# Minibinder variants against bacterial thioredoxin

Target, bacterial thioredoxin: MAFVREYAAQAPDRSAVDAQPGLQVLEFGTDWCGHCMAAQPLLQKLLGGYANIEYRKIEDGKGRPLGRSFRVKLWPTIILLRDGEEVARAVRPQTREDLQAVLSALEAVG

Starting binder: GPRRGSAGYRRLMLRIAAEFFRVMDRMEELEPQAREGPEFQRLMRQFERLLAQVHPDDFAAMYADYLAIMRALR

The predicted pose of the binder on its target:
Amino acid sequence: MAFVREYAAQAPDRSAVDAQPGLQVLEFGTDWCGHCMAAQPLLQKLLGGYANIEYRKIEDGKGRPLGRSFRVKLWPTIILLRDGEEVARAVRPQTREDLQAVLSALEAVG
Amino acid sequence: GPRRGSAGYRRLMLRIAAEFFRVMDRMEELEPQAREGPEFQRLMRQFERLLAQVHPDDFAAMYADYLAIMRALR
């Protein structure tokens, strides 16, 4: 069983994302993406301990409007939203430093 | 193949990871409209055959270890 097969084929509409109160993280990617697979241990370690985050793994690609609406170009892209507003993102993170904008924004809330 | 957890298995995983990234680079170079065409499908099958050589629980570590090595070399 592939650890990245949890990218959801069904995504919420952008309006539902924008209306969601609180903290959301959207991780855009695909099951065939090696960079996505490589990022999973780092993401689990650094983001998995925040109980107050709605974390969603969303499949992205041709014909998938949510990732296009966030202008996702490379996978994985991790986007932190607060009350529906994007406050930080990370693209193809490999190290803690690559997630620093996201982590700093999370720590500013808490 | 080599026993999971052995040094031989680790060397196999790193060789496979190198090939995975070459296949992924090729897939990313295709025009968006070609990504559902026969070349993309052939690359996906090659990718799947490479994955079959590695225990699924090791995929993330394999990619992460390879990328860390490549980052350290540059």

None of these binders has been made or assayed; all structures and binding outcomes are computed predictions.

## 1. Y63H + A64I

The binder is changed by Y63H + A64I in helix 3, and predicted binding is impaired. Neither the starting binder nor this variant can be placed reliably on the target, so contacts offer no explanation. The starting binder remains the template, the best design so far.

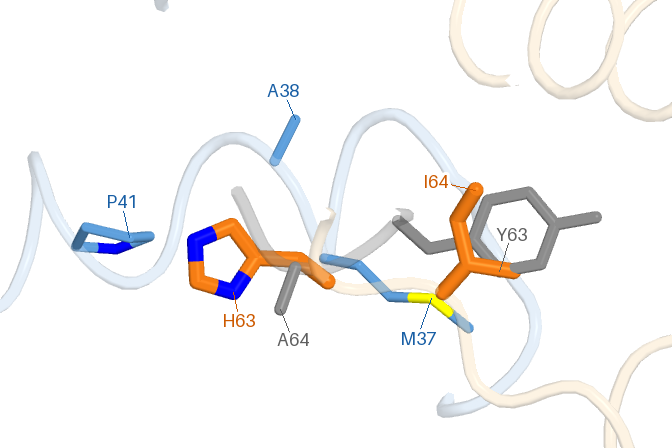
Y63H + A64I near target Met37, Ala38 and Pro41, with the template overlaid on the variant's pose (old side chains gray, new orange, target blue). Dashes in these pictures mark polar contacts in a single prediction; only those that persist from model to model count as bonds in the text.

## 2. F21H + F47Y + L67K

Given F21H + F47Y + L67K, modelled binding drops. One hydrophobic residue in each helix becomes more polar, which may weaken packing, but the pose is still uncertain.

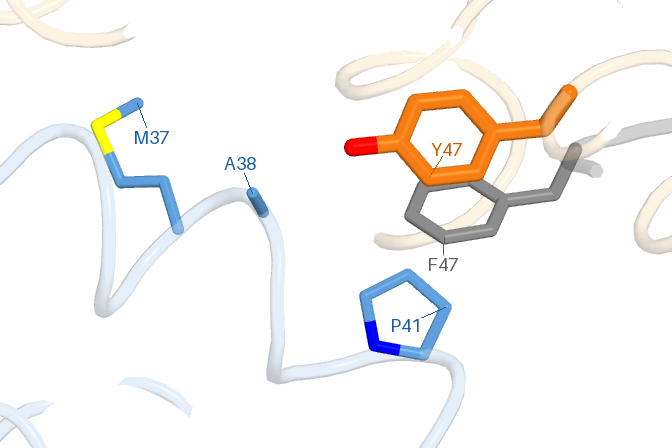
F47Y near target Met37, Ala38 and Pro41, with the template overlaid on the variant's pose.

## 3. F21H + M27L

F21H + M27L in helix 1 is predicted to be detrimental to binding. No dependable pose emerges. Both variants containing F21H fare worse, although neither isolates it.

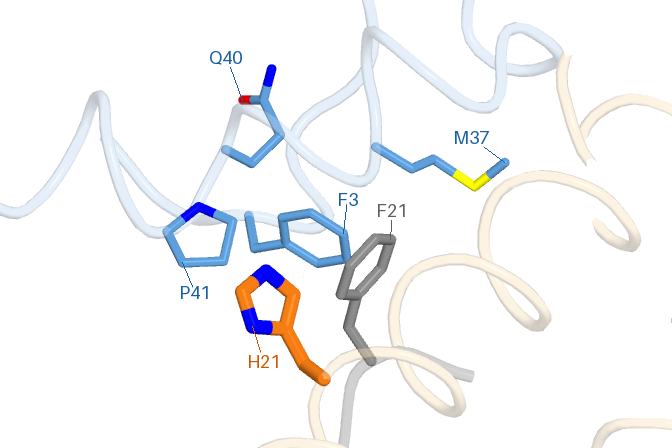
F21H near target Phe3, Met37, Gln40 and Pro41, shown in the variant's pose.

## 4. P56I

Swapping in P56I is expected to leave a weaker binder. Proline may help define the start of helix 3, but there are no trustworthy contacts to interpret.

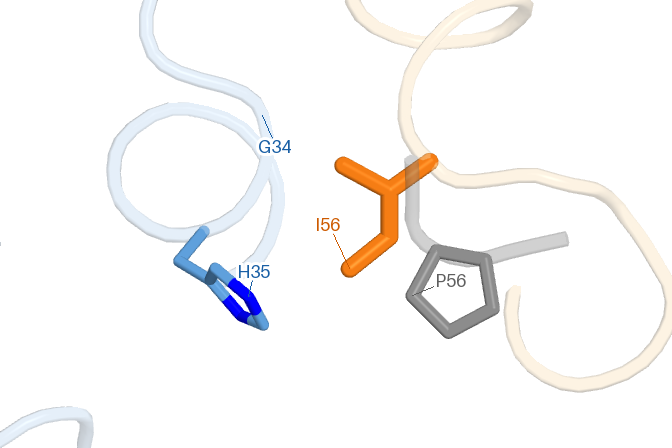
P56I near target Gly34 and His35, shown in the variant's pose.

## 5. A60W + R71L

The A60W + R71L change seems to hurt predicted binding. Helix 3 gains bulk and loses a positive charge, while the binder's placement stays unresolved.

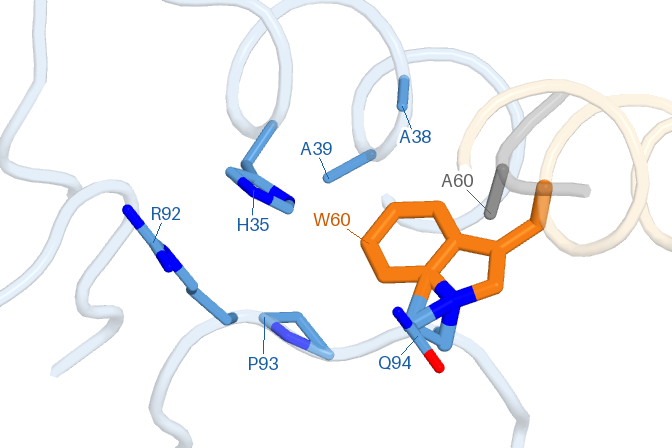
A60W near target His35, Ala38 and Gln94, shown in the variant's pose.

## 6. A34G + F47L

With A34G + F47L, the binder is predicted to bind far more tightly, and a credible pose appears. Leu47 in helix 2 rests against target Phe3, while the binder's loop residue Gly34 only grazes target Lys62. A more flexible loop or a better-fitting hydrophobic side chain could be responsible. Both replacements enter the template.

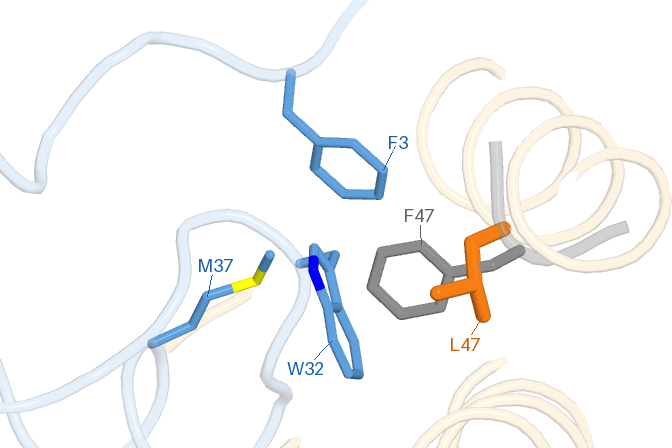
F47L with target Phe3, Trp32 and Met37.

## 7. F59V

The template is changed by F59V, and a large impairment of computed binding follows. Phe59 in helix 3 lies against target Met37; with valine, the pose becomes unreliable. This template seems to need the larger side chain.

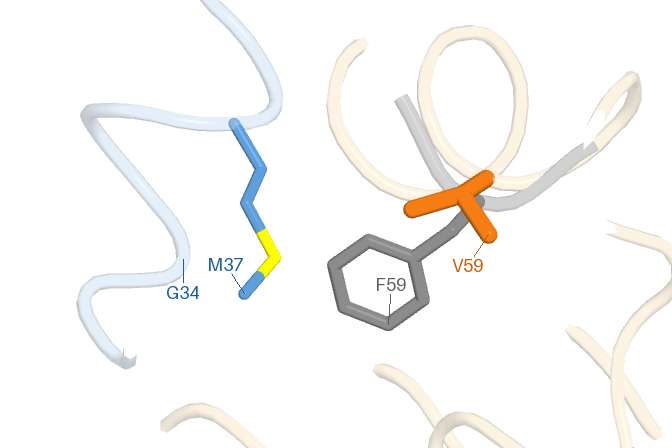
F59V near target Gly34 and Met37, with the variant overlaid on the template's pose.

## 8. L67R

Predicted binding, given L67R, drops sharply. In helix 3, leucine's packing against target His35 gives way to an arginine hydrogen bond. Other contacts form, but binder Ala60 leaves target Pro41, Tyr63 leaves target Gly34, and Arg71 loses its salt bridge to target Asp98. A long, charged side chain here may shift the helix unfavorably.

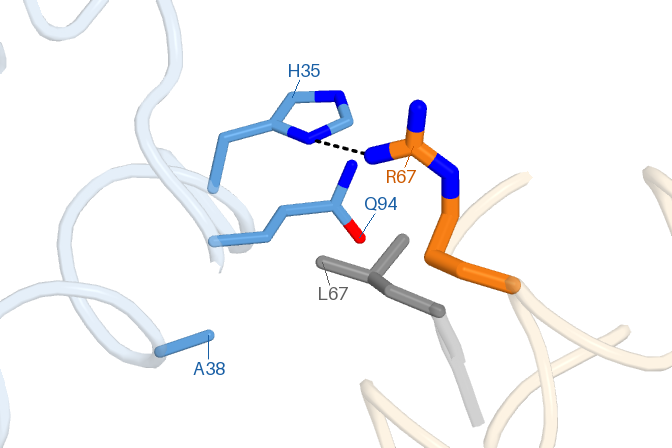
L67R with target His35, Ala38 and Gln94.

## 9. R35K

Applied to the template, R35K is predicted to be strongly detrimental. In the loop after helix 1, lysine keeps arginine's salt bridge to target Glu59 and stays near the like-charged target Arg64. It loses the hydrogen bond to the target's Asp60 backbone, though that alone may not explain so large an effect.

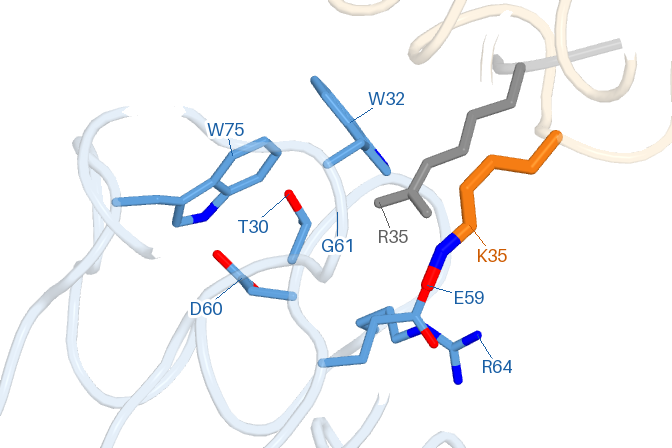
R35K with target Glu59, Asp60 and Arg64.

## 10. F20Y + E28M + F59V

Swapping in F20Y + E28M + F59V is expected to give a stronger binder. In helix 1, Phe20 contacts target Phe3, Gly34 and Met37, whereas Tyr20 hydrogen-bonds to the target's Trp32 backbone. Met28 gives up glutamate's salt bridge to target Arg92 but extends its packing from target Trp32 to Cys33 and Trp75. Val59 makes no persistent contact.

Since F59V alone is harmful, the helix 1 replacements probably supply the gain, in unknown shares. All three are carried forward.

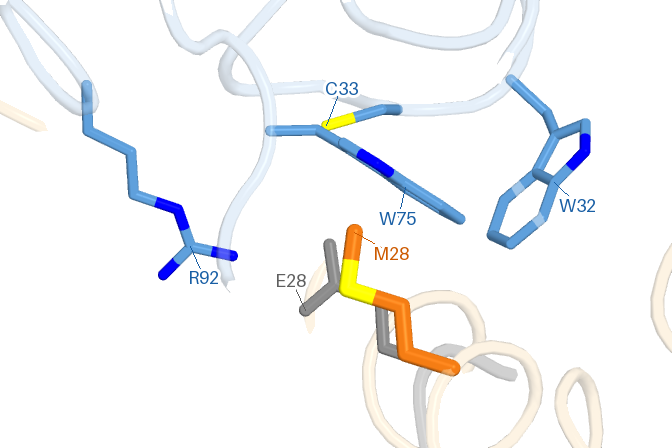
E28M with target Trp32, Cys33, Trp75 and Arg92.

## 11. M24Q

The M24Q change seems to do little to predicted binding. Gln24 in helix 1 retains contact with target Trp32 and Cys33 and adds hydrogen bonds to the target's Gly34 backbone and His35. These may only repay the cost of taking an amide out of water. The template keeps Met24.

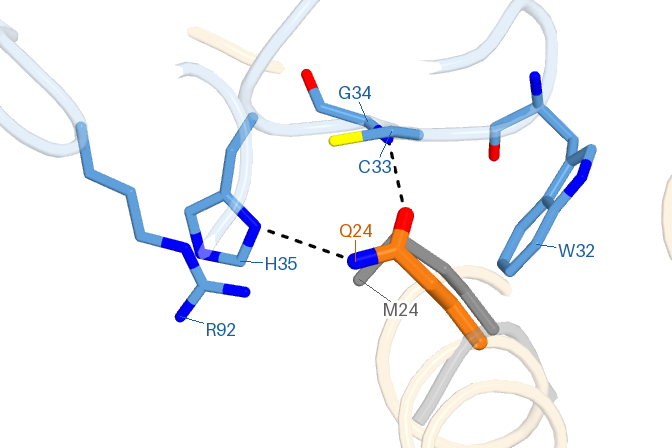
M24Q with target Trp32, Cys33, Gly34 and His35.

## 12. Y63F

With Y63F, the modelled binder appears to bind more tightly. Either ring in helix 3 sits against target Gly34, Met37 and Ala38, a largely nonpolar patch that probably accommodates a hydroxyl poorly. Binder Leu47 also reaches target Trp32, while helix 1 sheds some contacts. Phe63 joins the template.

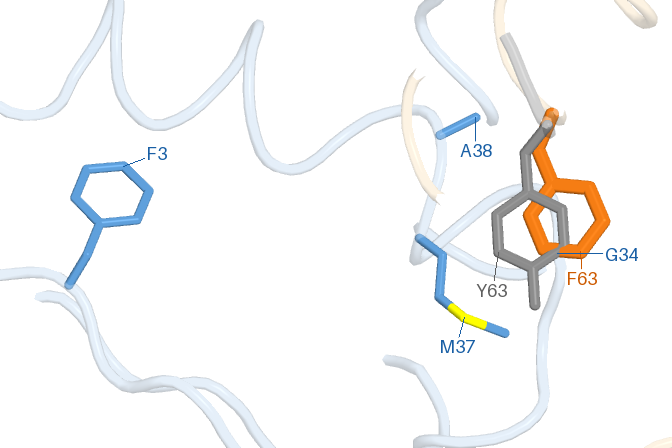
Y63F with target Phe3, Gly34, Met37 and Ala38.

## 13. F21Y + P32Y + A64M

The binder is changed by F21Y + P32Y + A64M, and the predicted result is impairment. Tyr21 adds hydrogen bonds to target His35, Met64 meets target Ala38 more fully, and Tyr32, like proline, only brushes target Lys62. However, binder Arg35 loses its links to target Glu59 and Asp60. Removing proline from the end of helix 1 might disturb the adjoining loop, but no replacement is isolated.

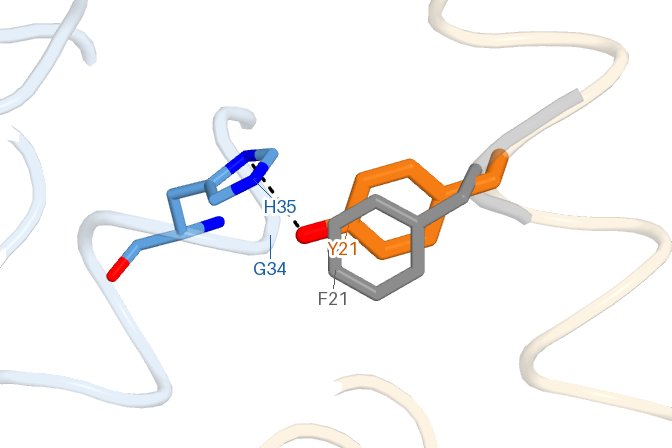
F21Y with target Gly34 and His35.

## 14. I16V + R74Q

Given I16V + R74Q, computed binding stays about level. Neither position 16 in helix 1 nor the terminal position 74 steadily touches the target, before or after. The template is unchanged.

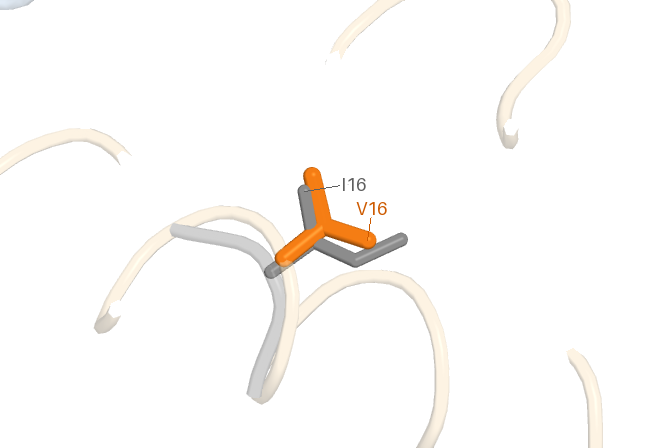
I16V, with no target residue close enough to draw.

## 15. M24S + G34Y

M24S + G34Y is predicted to be detrimental. The short Ser24 keeps contact with target Trp32 but loses Cys33. The binder's Tyr34 finds no stable partner, and its Glu31 no longer rests on target Gly61. Reduced packing, a stiffer loop or both could account for the decline.

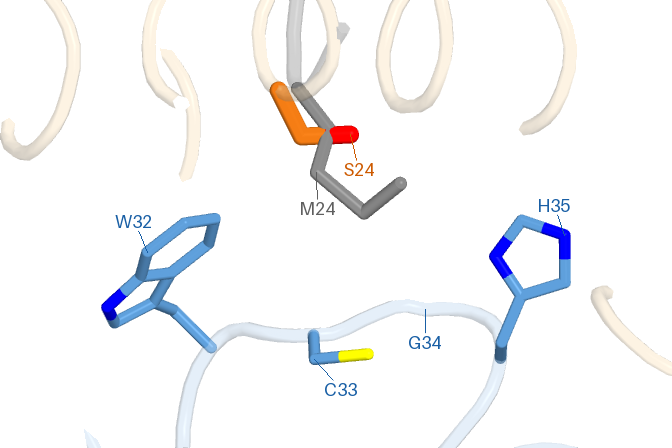
M24S with target Trp32, Cys33, Gly34 and His35.

## 16. R71H

Swapping in R71H is expected to leave an about equally good binder. The salt bridge from helix 3 to target Asp98 disappears, and histidine only skims target Gln94, suggesting that this charge pair contributes little. The template retains Arg71.

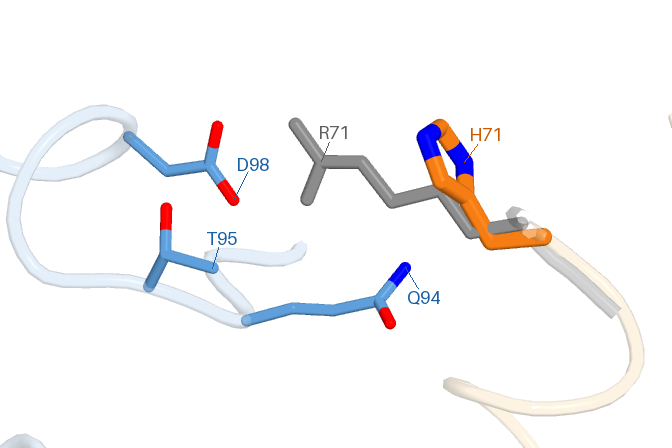
R71H with target Gln94, Thr95 and Asp98.

## 17. G8A + I69V + R74Q

The G8A + I69V + R74Q change seems to do almost nothing to modelled binding. These positions, in helix 1, helix 3 and the terminus, lack lasting target contacts in either design. None of the replacements is kept.

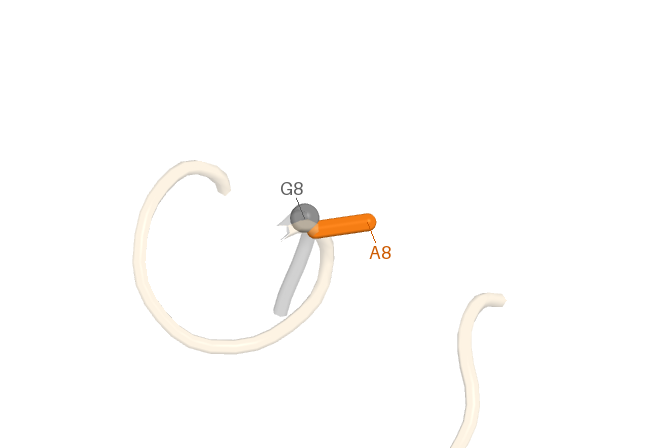
G8A, with no target residue near enough to show.

## 18. E31H + R71N

With E31H + R71N, the binder is predicted to bind less tightly. Glu31 in helix 1 lies against target Gly61, Lys62 and Trp75 and hydrogen-bonds to the Lys62 backbone; His31 touches only target Trp32 and Trp75. Asn71 exchanges the salt bridge to target Asp98 for a hydrogen bond to target Gln94. Because R71H tolerates losing that bridge, E31H is the likelier cause, though it is not tested alone.

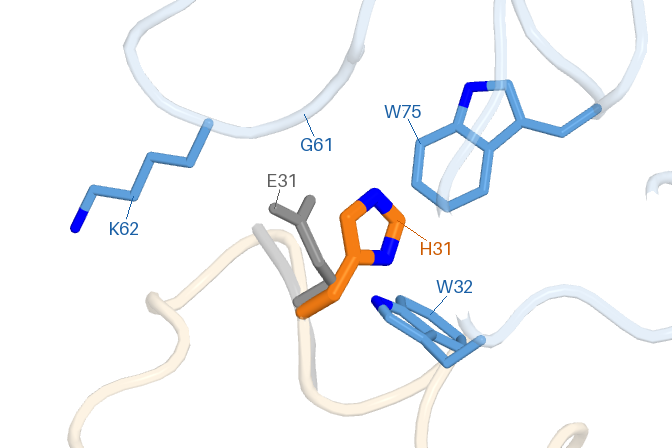
E31H with target Trp32, Gly61, Lys62 and Trp75.

## 19. R35N

The binder is changed by R35N, with essentially no net effect on predicted binding. Asn35 loses the salt bridge to target Glu59 and the hydrogen bond to the target's Asp60 backbone, but also removes a positive charge near target Arg64. Relief of repulsion may offset those losses, whereas lysine loses the hydrogen bond and keeps the repulsion. That comparison is tentative because the templates differ. Arg35 stays.

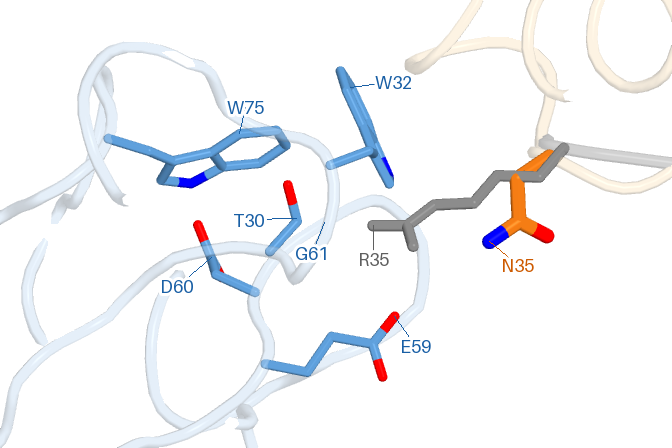
R35N with target Trp32, Glu59 and Asp60.

## Final design and target preferences

Variant 12 is the best overall and is predicted to bind far better than the starting binder. It carries F20Y + E28M + A34G + F47L + F59V + Y63F.

Final binder: GPRRGSAGYRRLMLRIAAEYFRVMDRMMELEPQGREGPEFQRLMRQLERLLAQVHPDDVAAMFADYLAIMRALR

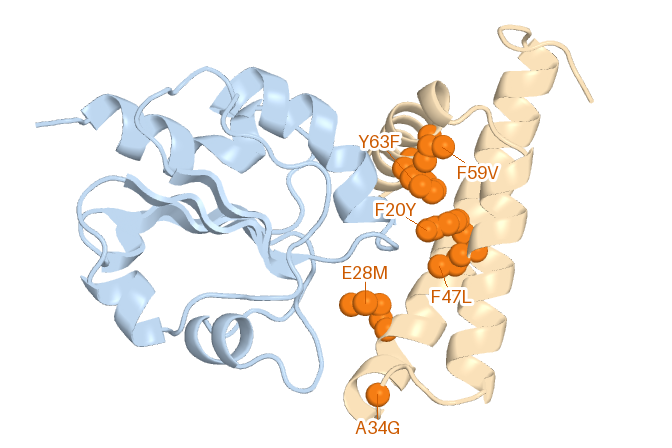
The final complex, with the target pale blue, the binder pale orange and side chains that differ from the start as orange spheres.

The predictions favor hydrophobic coverage of the target from Trp32 to Ala38. Binder Met24, Met27, Met28, Phe40, Met44 and Leu47 surround target Trp32, with Met28 also reaching target Trp75. Binder Phe21 and Leu67 cover target His35, and phenylalanine is preferred over tyrosine at position 63, against target Gly34, Met37 and Ala38.

Around this core, the favored design hydrogen-bonds to the target backbone through Tyr20, Glu31 and Arg35, and keeps glycine at loop position 34. Extra hydrogen bonds do not reliably improve predicted binding, and the salt bridges of binder Arg35 and Arg71 each appear dispensable.

The predictions disfavor arginine at binder position 67, lysine at 35, isoleucine at 56, and valine at 59 without the accompanying helix 1 replacements. Less certainly, since the evidence comes from combined replacements, they also disfavor more polar rings at 21, serine at 24 and histidine at 31.